The starting design was a 78-residue helical minibinder, modelled with its third helix lying against a DUF4351 domain-containing protein from Candidatus Kentron sp. FW.

Target sequence (possibly one domain of the protein): MQQGMQRGLERGLEKGLEKGRLEGKAEEAVAILERLLVKRFGPLGEGTKKRLKLATLEQLDYWSDRILDASTIDTIFEEH

Starting binder: MSKAIKKILKKMEKELASKPMTLDETYDILRRAWEEVKEAAEEELDEEEEAEELEEAELKFLIYLLKEVIRAQRKESQ

The two are predicted to dock like this:
């Protein structure tokens, strides 16, 4: 039966929610934010990827508010 | 952005704002809106315009999902 292959063709966003892997974990928030940054600014450097993996939920929330308005990726990570 | 796509996104935003939701409910709303946006873009836009508008729409969808995941995680942490 070809059901397993159809699941492999599903988009990553749908797959995560369908399998219940998006349980509100910080890891899922990091993955989503990384995807947003790649879409907006292109491939990320290793330093940026490490920063995202070490982020707190408070940092992720703060950065998510700045994505659409930021002109550069560094602007998102600036502290006030 | 095309008028049809803007209308779809606005409808999605109203649904998301209408009440507190689970992650599953949020995903369903986002998934349905995304399918409508793809269909409208394919029907109304040329290849270059389609790519640009889908990129912008996906950014909005991911931001909504990100905010909901963060909110759910904070709730579980308390």

All structures and binding outcomes here were computed, and none was checked by experiment.

On helix 3, binder Leu62, Ile63, Leu65 and Leu66 covered a hydrophobic patch that included target Ile32, Leu33, Leu36 and Leu68, with binder Val69 and Ile70 extending the stripe. Binder Glu58 paired with target Lys39 at one end, while binder Lys67 and Arg74 met target Asp61 toward the other. Helix 2 contributed Leu23 and Tyr27. Each binder mutant was built on, and compared with, the best design so far, called the reference.

## Mutant 1

Glutamate 35 went to lysine and valine 69 to isoleucine. Glu35 had no lasting contact, while Val69 sat against target Gly24, Glu28 and Ala29. The variant showed essentially unchanged predicted binding and was not kept. Ile69 touched the same residues, suggesting room for an extra carbon.

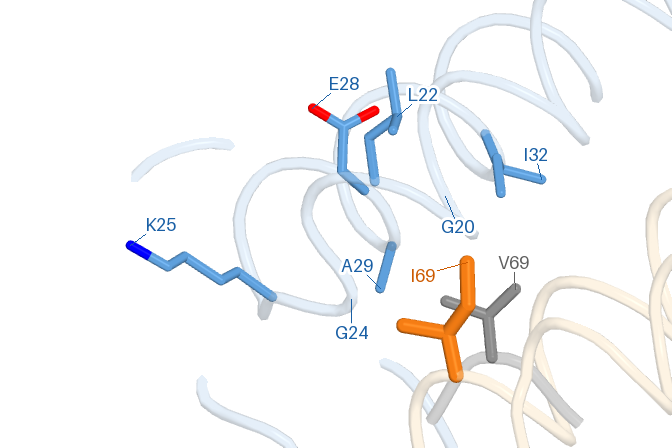
Valine 69 to isoleucine near target Gly24, Glu28 and Ala29, with the old side chain gray, the new one orange and target residues blue. The close-ups each come from a single predicted structure, whose polar contacts are dashed; the discussion ignores those that don't recur across predictions.

## Mutant 2

Glutamate 58 went to aspartate and glutamine 73 to isoleucine. Glu58 had paired with target Lys39, and Gln73 had hydrogen-bonded to the backbone of target Lys25. The pair had a neutral influence on modelled binding, so the reference stayed. The shorter Asp58 lost the salt bridge, Ile73 met target Lys25, Ala26 and Leu57, and the binder shifted. Gains and losses may have cancelled.

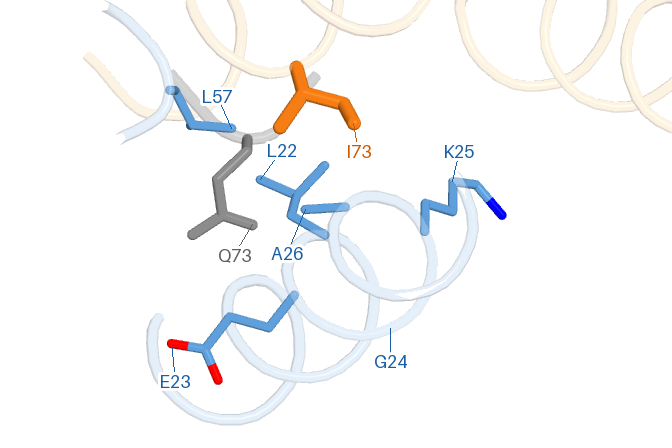
Glutamine 73 to isoleucine near target Lys25, Ala26 and Leu57.

## Mutant 3

Glutamate 58, the partner of target Lys39, went to alanine, and leucine 65, against target Leu17 and Ile32, to tyrosine. This binder was a weaker predicted hit and was dropped. It could not be placed reliably on the target, so lost charge pairing and aromatic crowding were only possible explanations.

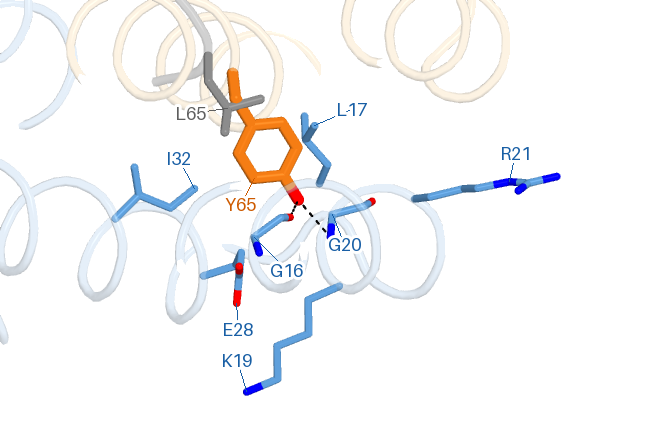
Leucine 65 to tyrosine near target Leu17, Glu28 and Ile32.

## Mutant 4

Leucine 23 went to asparagine and tyrosine 27 to threonine, replacing residues that touched target Glu23 and Leu17, respectively. The computed binding call was about unchanged, and the reference stood. Asn23 hydrogen-bonded to the backbone of target Leu22, and Thr27 still reached target Leu17, so this edge apparently tolerated small polar residues.

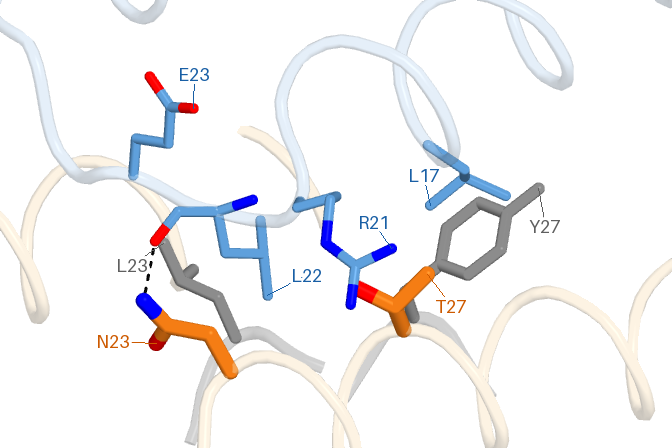
Leucine 23 to asparagine and tyrosine 27 to threonine near target Leu17, Leu22 and Glu23.

## Mutant 5

Isoleucine 63 went to lysine and glutamine 73 to isoleucine. Ile63 had touched target Leu36 and Leu68, and Gln73 target Gly24, Lys25 and Leu57. Predicted to be a better binder, this mutant became the reference.

Lys63 kept the contact with target Leu68, while Ile73 lay against target Lys25, Ala26 and Leu57, a plausible home for a nonpolar side chain. Ile73 had also appeared in the neutral second mutant, so either Lys63 mattered here or Asp58 had masked a benefit there.

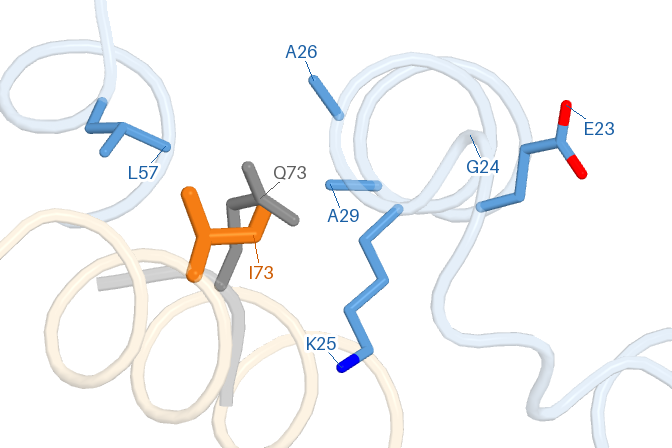
Glutamine 73 to isoleucine among target Gly24, Lys25, Ala26 and Leu57.

## Mutant 6

Leucine 59, against target Lys39 and Arg40, went to serine, and isoleucine 73, against target Lys25, Ala26 and Leu57, to threonine. The variant showed similar predicted binding and was not kept. Ser59 only grazed the target, but Thr73 hydrogen-bonded to the backbone of target Gly24, and two salt bridges appeared elsewhere, perhaps compensating.

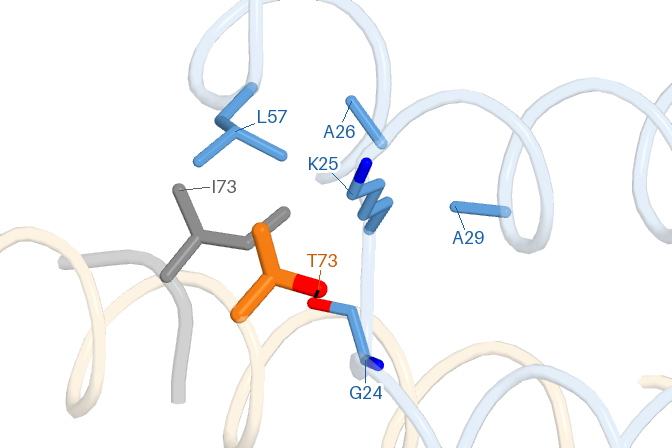
Isoleucine 73 to threonine near target Gly24, Lys25 and Leu57.

## Mutant 7

Tyrosine 27 went to arginine and arginine 31 to glycine. Tyr27 had rested on target Leu17, while Arg31 only brushed target Glu14. Together the substitutions favored modelled binding, and both were carried forward. Arg27 formed a salt bridge with target Glu28, and Gly31 made no lasting contact. The new charge pair was the likelier cause, although neither substitution was tested alone.

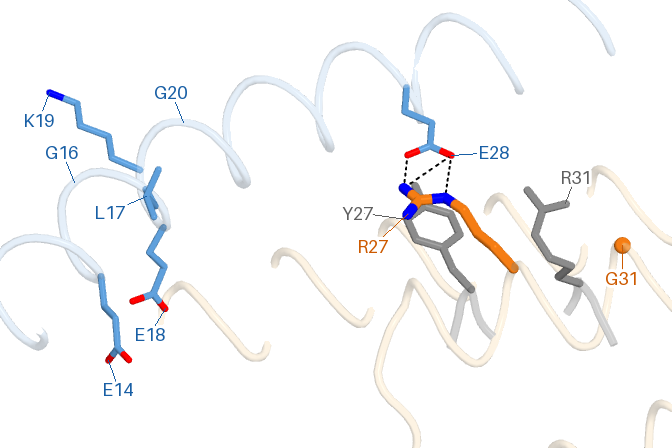
Tyrosine 27 to arginine and arginine 31 to glycine near target Glu14, Leu17 and Glu28.

## Mutant 8

Glutamate 58 went to methionine and lysine 63 to phenylalanine. Glu58 had bridged to target Lys39, and Lys63 had lain along target Ile67 and Leu68. This binder was a far weaker predicted hit and was discarded. No dependable bound arrangement emerged, as in the third mutant, which also removed the acid at 58. Both added an aromatic ring too, leaving the cause unsettled.

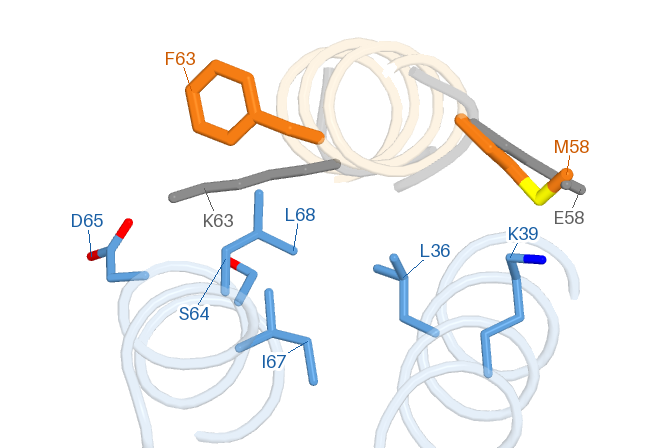
Glutamate 58 to methionine and lysine 63 to phenylalanine, overlaid on the earlier pose near target Lys39, Ile67 and Leu68.

## Mutant 9

Valine 69 went to lysine and isoleucine 73 to phenylalanine. Val69 had touched target Lys25, Glu28 and Ala29, and Ile73 target Leu22, Lys25, Ala26 and Leu57. Computed binding was greatly weakened, so the reference stayed. Phe73 kept the same neighbors, but Lys69 paired with target Glu28 while binder Arg27 lost that bridge, suggesting competition for one carboxylate.

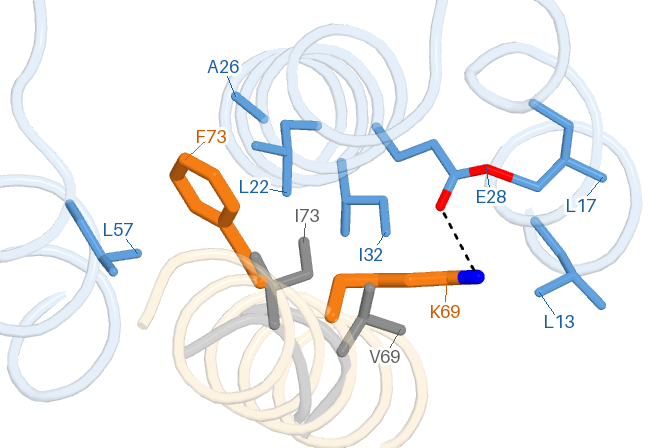
Valine 69 to lysine and isoleucine 73 to phenylalanine near target Leu22, Glu28 and Leu57.

## Mutant 10

Arginine 27, the partner of target Glu28, went back to tyrosine, and leucine 59, against target Lys39 and Arg40, also went to tyrosine. Predicted to be a much poorer binder, the mutant was dropped. Tyr27 replaced the salt bridge with a hydrogen bond, Tyr59 moved onto target Leu36, and binder Lys67 lost its bridge to target Asp61. The lost charge pairs probably outweighed the new packing.

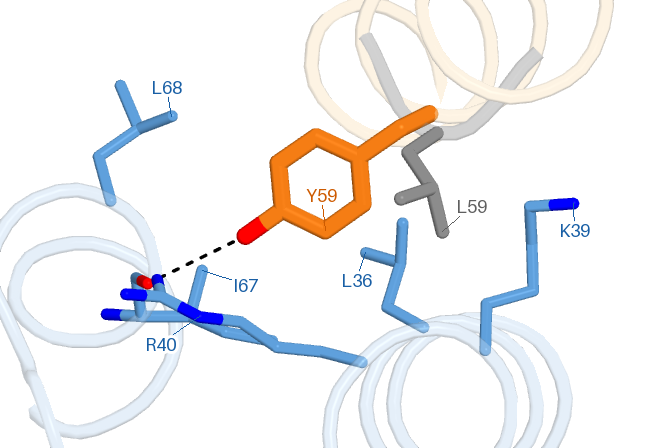
Leucine 59 to tyrosine near target Leu36, Lys39 and Arg40.

## Mutant 11

Leucine 23, against target Lys25, went to alanine, and lysine 63, against target Ile67 and Leu68, to leucine. The variant showed reduced predicted binding and was set aside. Ala23 no longer held a contact, and Leu63 touched target Ser64 and Leu68. Either lost packing at 23 or a preference for lysine at 63 could have been responsible.

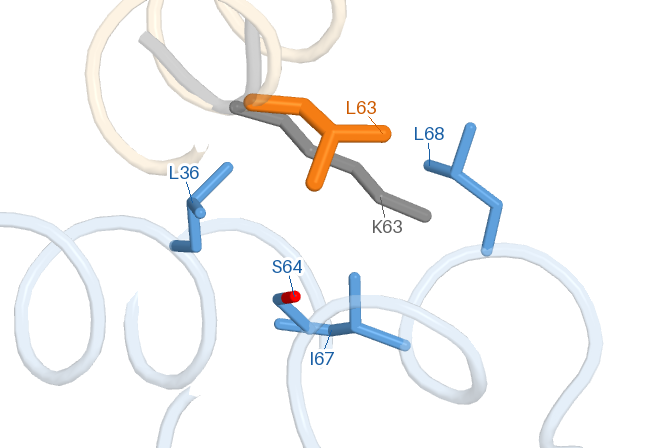
Lysine 63 to leucine near target Ser64, Ile67 and Leu68.

## Mutant 12

Isoleucine 73 went to methionine and glutamate 76 to arginine. Ile73 had sat among target Leu22, Lys25, Ala26 and Leu57, and Glu76 had paired with that same lysine. The substitutions disfavored modelled binding and were not kept. Met73 lost target Leu22, and Arg76 put a positive charge beside target Lys25, probably turning attraction into repulsion.

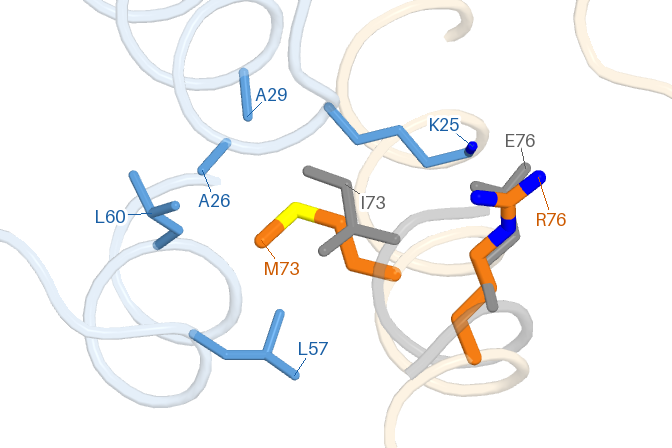
Isoleucine 73 to methionine and glutamate 76 to arginine near target Lys25, Ala26 and Leu57.

## Mutant 13

Leucine 59, against target Lys39 and Arg40, went to phenylalanine, and leucine 65, against target Ile32, to isoleucine. This binder was a far weaker predicted hit and was rejected. Both new side chains touched more of the target, yet binder Arg27 lost its bridge to target Glu28, and binder Lys63 lost target Ile67. As with tyrosine, a ring at 59 may have disturbed more useful contacts.

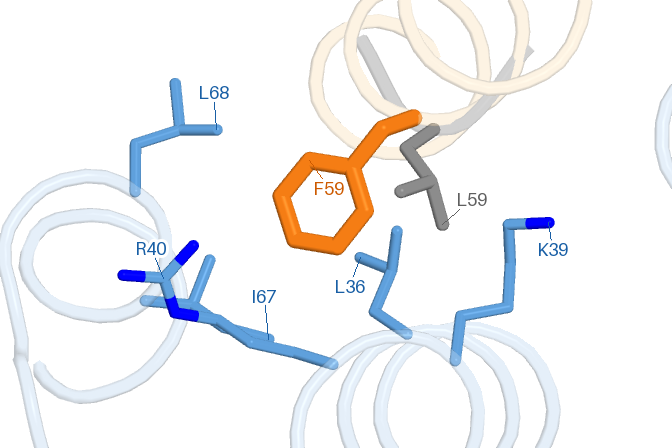
Leucine 59 to phenylalanine near target Leu36, Lys39, Arg40 and Ile67.

## Mutant 14

Phenylalanine 61 went to leucine and glutamate 68 to glycine, both on helix 3 and neither in persistent contact with the target. The computed binding call improved, making this the reference. Leu61 and Gly68 made no lasting contact either, so the contacts did not explain the gain.

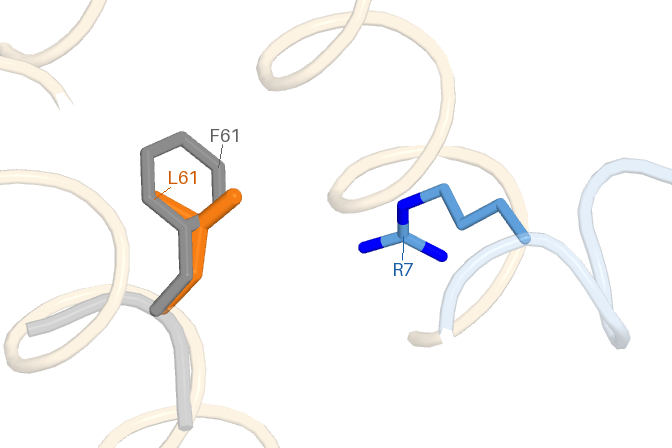
Phenylalanine 61 to leucine, with target Arg7.

## Mutant 15

Isoleucine 29 went to valine and valine 37 to alanine, at helix 2 positions that did not engage the target. The mutant was predicted to be on par with the reference, which stayed. The smaller residues also remained off the interface, probably explaining the indifference.

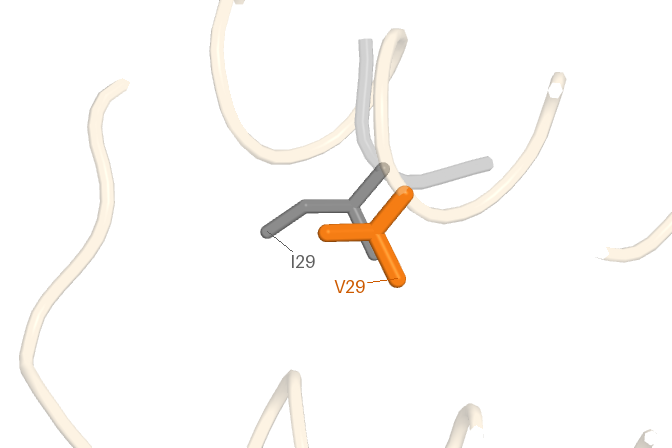
Isoleucine 29 to valine, with no target residue close enough to draw.

## Mutant 16

Glutamate 56, off the interface, went to arginine, and valine 69, against target Lys25, Glu28 and Ala29, to methionine. The variant showed reduced predicted binding and was dropped. Arg56 found no partner. Met69 reached target Ile32 while binder Leu66 lost it, suggesting that the longer side chain intruded on its neighbor's packing.

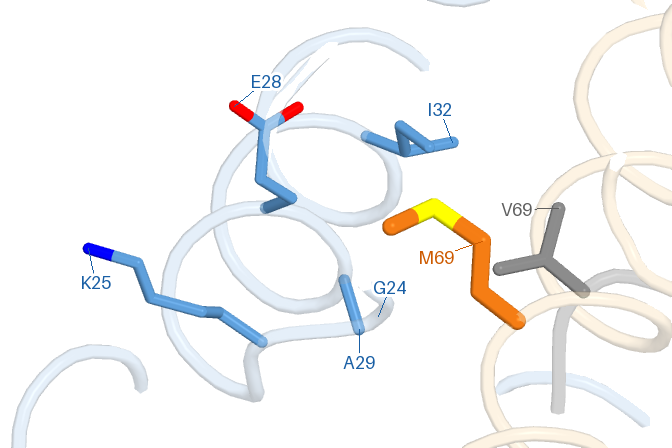
Valine 69 to methionine near target Gly24, Glu28, Ala29 and Ile32.

## Mutant 17

Alanine 17, a helix 1 residue without a target partner, went to asparagine, and valine 69, against target Lys25, Glu28 and Ala29, to methionine. The pair disfavored modelled binding, leaving the reference in place. Asn17 stayed off the interface and Met69 kept valine's partners, but binder Leu66 again lost target Ile32, pointing toward the methionine.

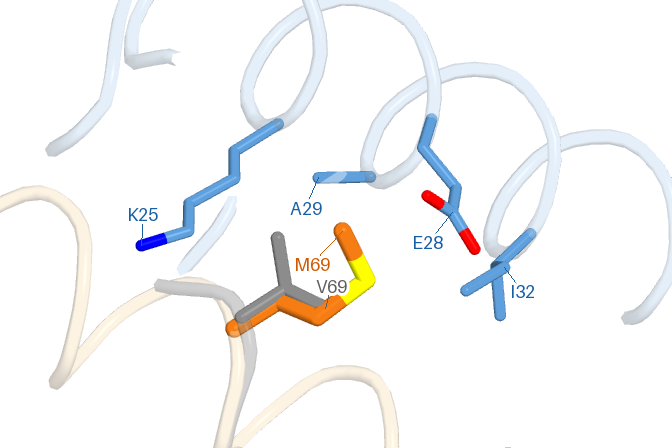
Valine 69 to methionine near target Lys25, Glu28 and Ala29.

## Mutant 18

Valine 69 went to methionine and arginine 71 to glycine. Val69 had the same three target neighbors, and Arg71 had no regular partner. This binder was a weaker predicted hit and was not kept. Met69 touched target Lys25, Glu28 and Ile32, Gly71 stayed uninvolved, and the binder shifted, losing salt bridges to target Arg35 and Lys39. Three losses with different off-interface companions made methionine the likely cause.

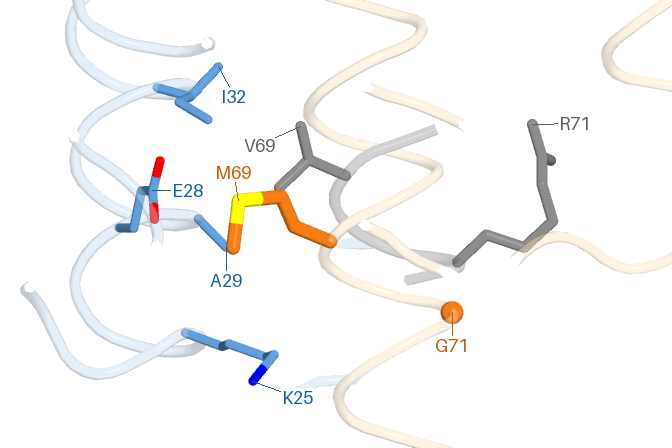
Valine 69 to methionine and arginine 71 to glycine, with target Lys25, Glu28, Ala29 and Ile32.

## The final design and what the predictions favored

Mutant 14 was the best overall, with a confidently modelled interface and far better predicted binding than the start. It carried tyrosine 27 to arginine, arginine 31 to glycine, phenylalanine 61 to leucine, isoleucine 63 to lysine, glutamate 68 to glycine and glutamine 73 to isoleucine.

Final binder: MSKAIKKILKKMEKELASKPMTLDETRDILGRAWEEVKEAAEEELDEEEEAEELEEAELKLLKYLLKGVIRAIRKESQ

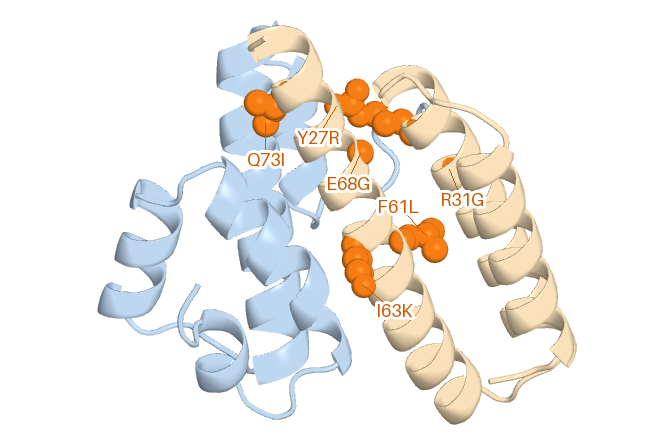
The final complex, with the target pale blue, the binder pale orange and side chains that differ from the start as orange spheres.

The predictions favored an aliphatic stripe on helix 3. Binder Leu62, Leu65 and Leu66 covered the area around target Ile32, and binder Ile70 and Ile73 met target Leu57. Position 69 suited compact valine or isoleucine. Position 73 accepted isoleucine or threonine, 59 accepted leucine or serine, and the best designs had lysine at 63.

Around that stripe, the favored design matched the target's charges. Binder Arg27 paired with target Glu28, binder Glu55 and Glu58 with the basic patch of target Arg35 and Lys39, binder Lys67 and Arg74 with the acidic patch of target Asp61 and Asp65, and binder Glu76 with target Lys25.

The predictions argued most consistently against methionine at 69 and aromatic rings at 59. Losing mutants also carried nonpolar residues at 58, lysine at 69, arginine at 76, leucine or phenylalanine at 63, tyrosine or isoleucine at 65, and phenylalanine or methionine at 73, although paired substitutions left individual blame uncertain. Extra packing generally did not improve predicted binding when it came at the cost of the surrounding salt bridges.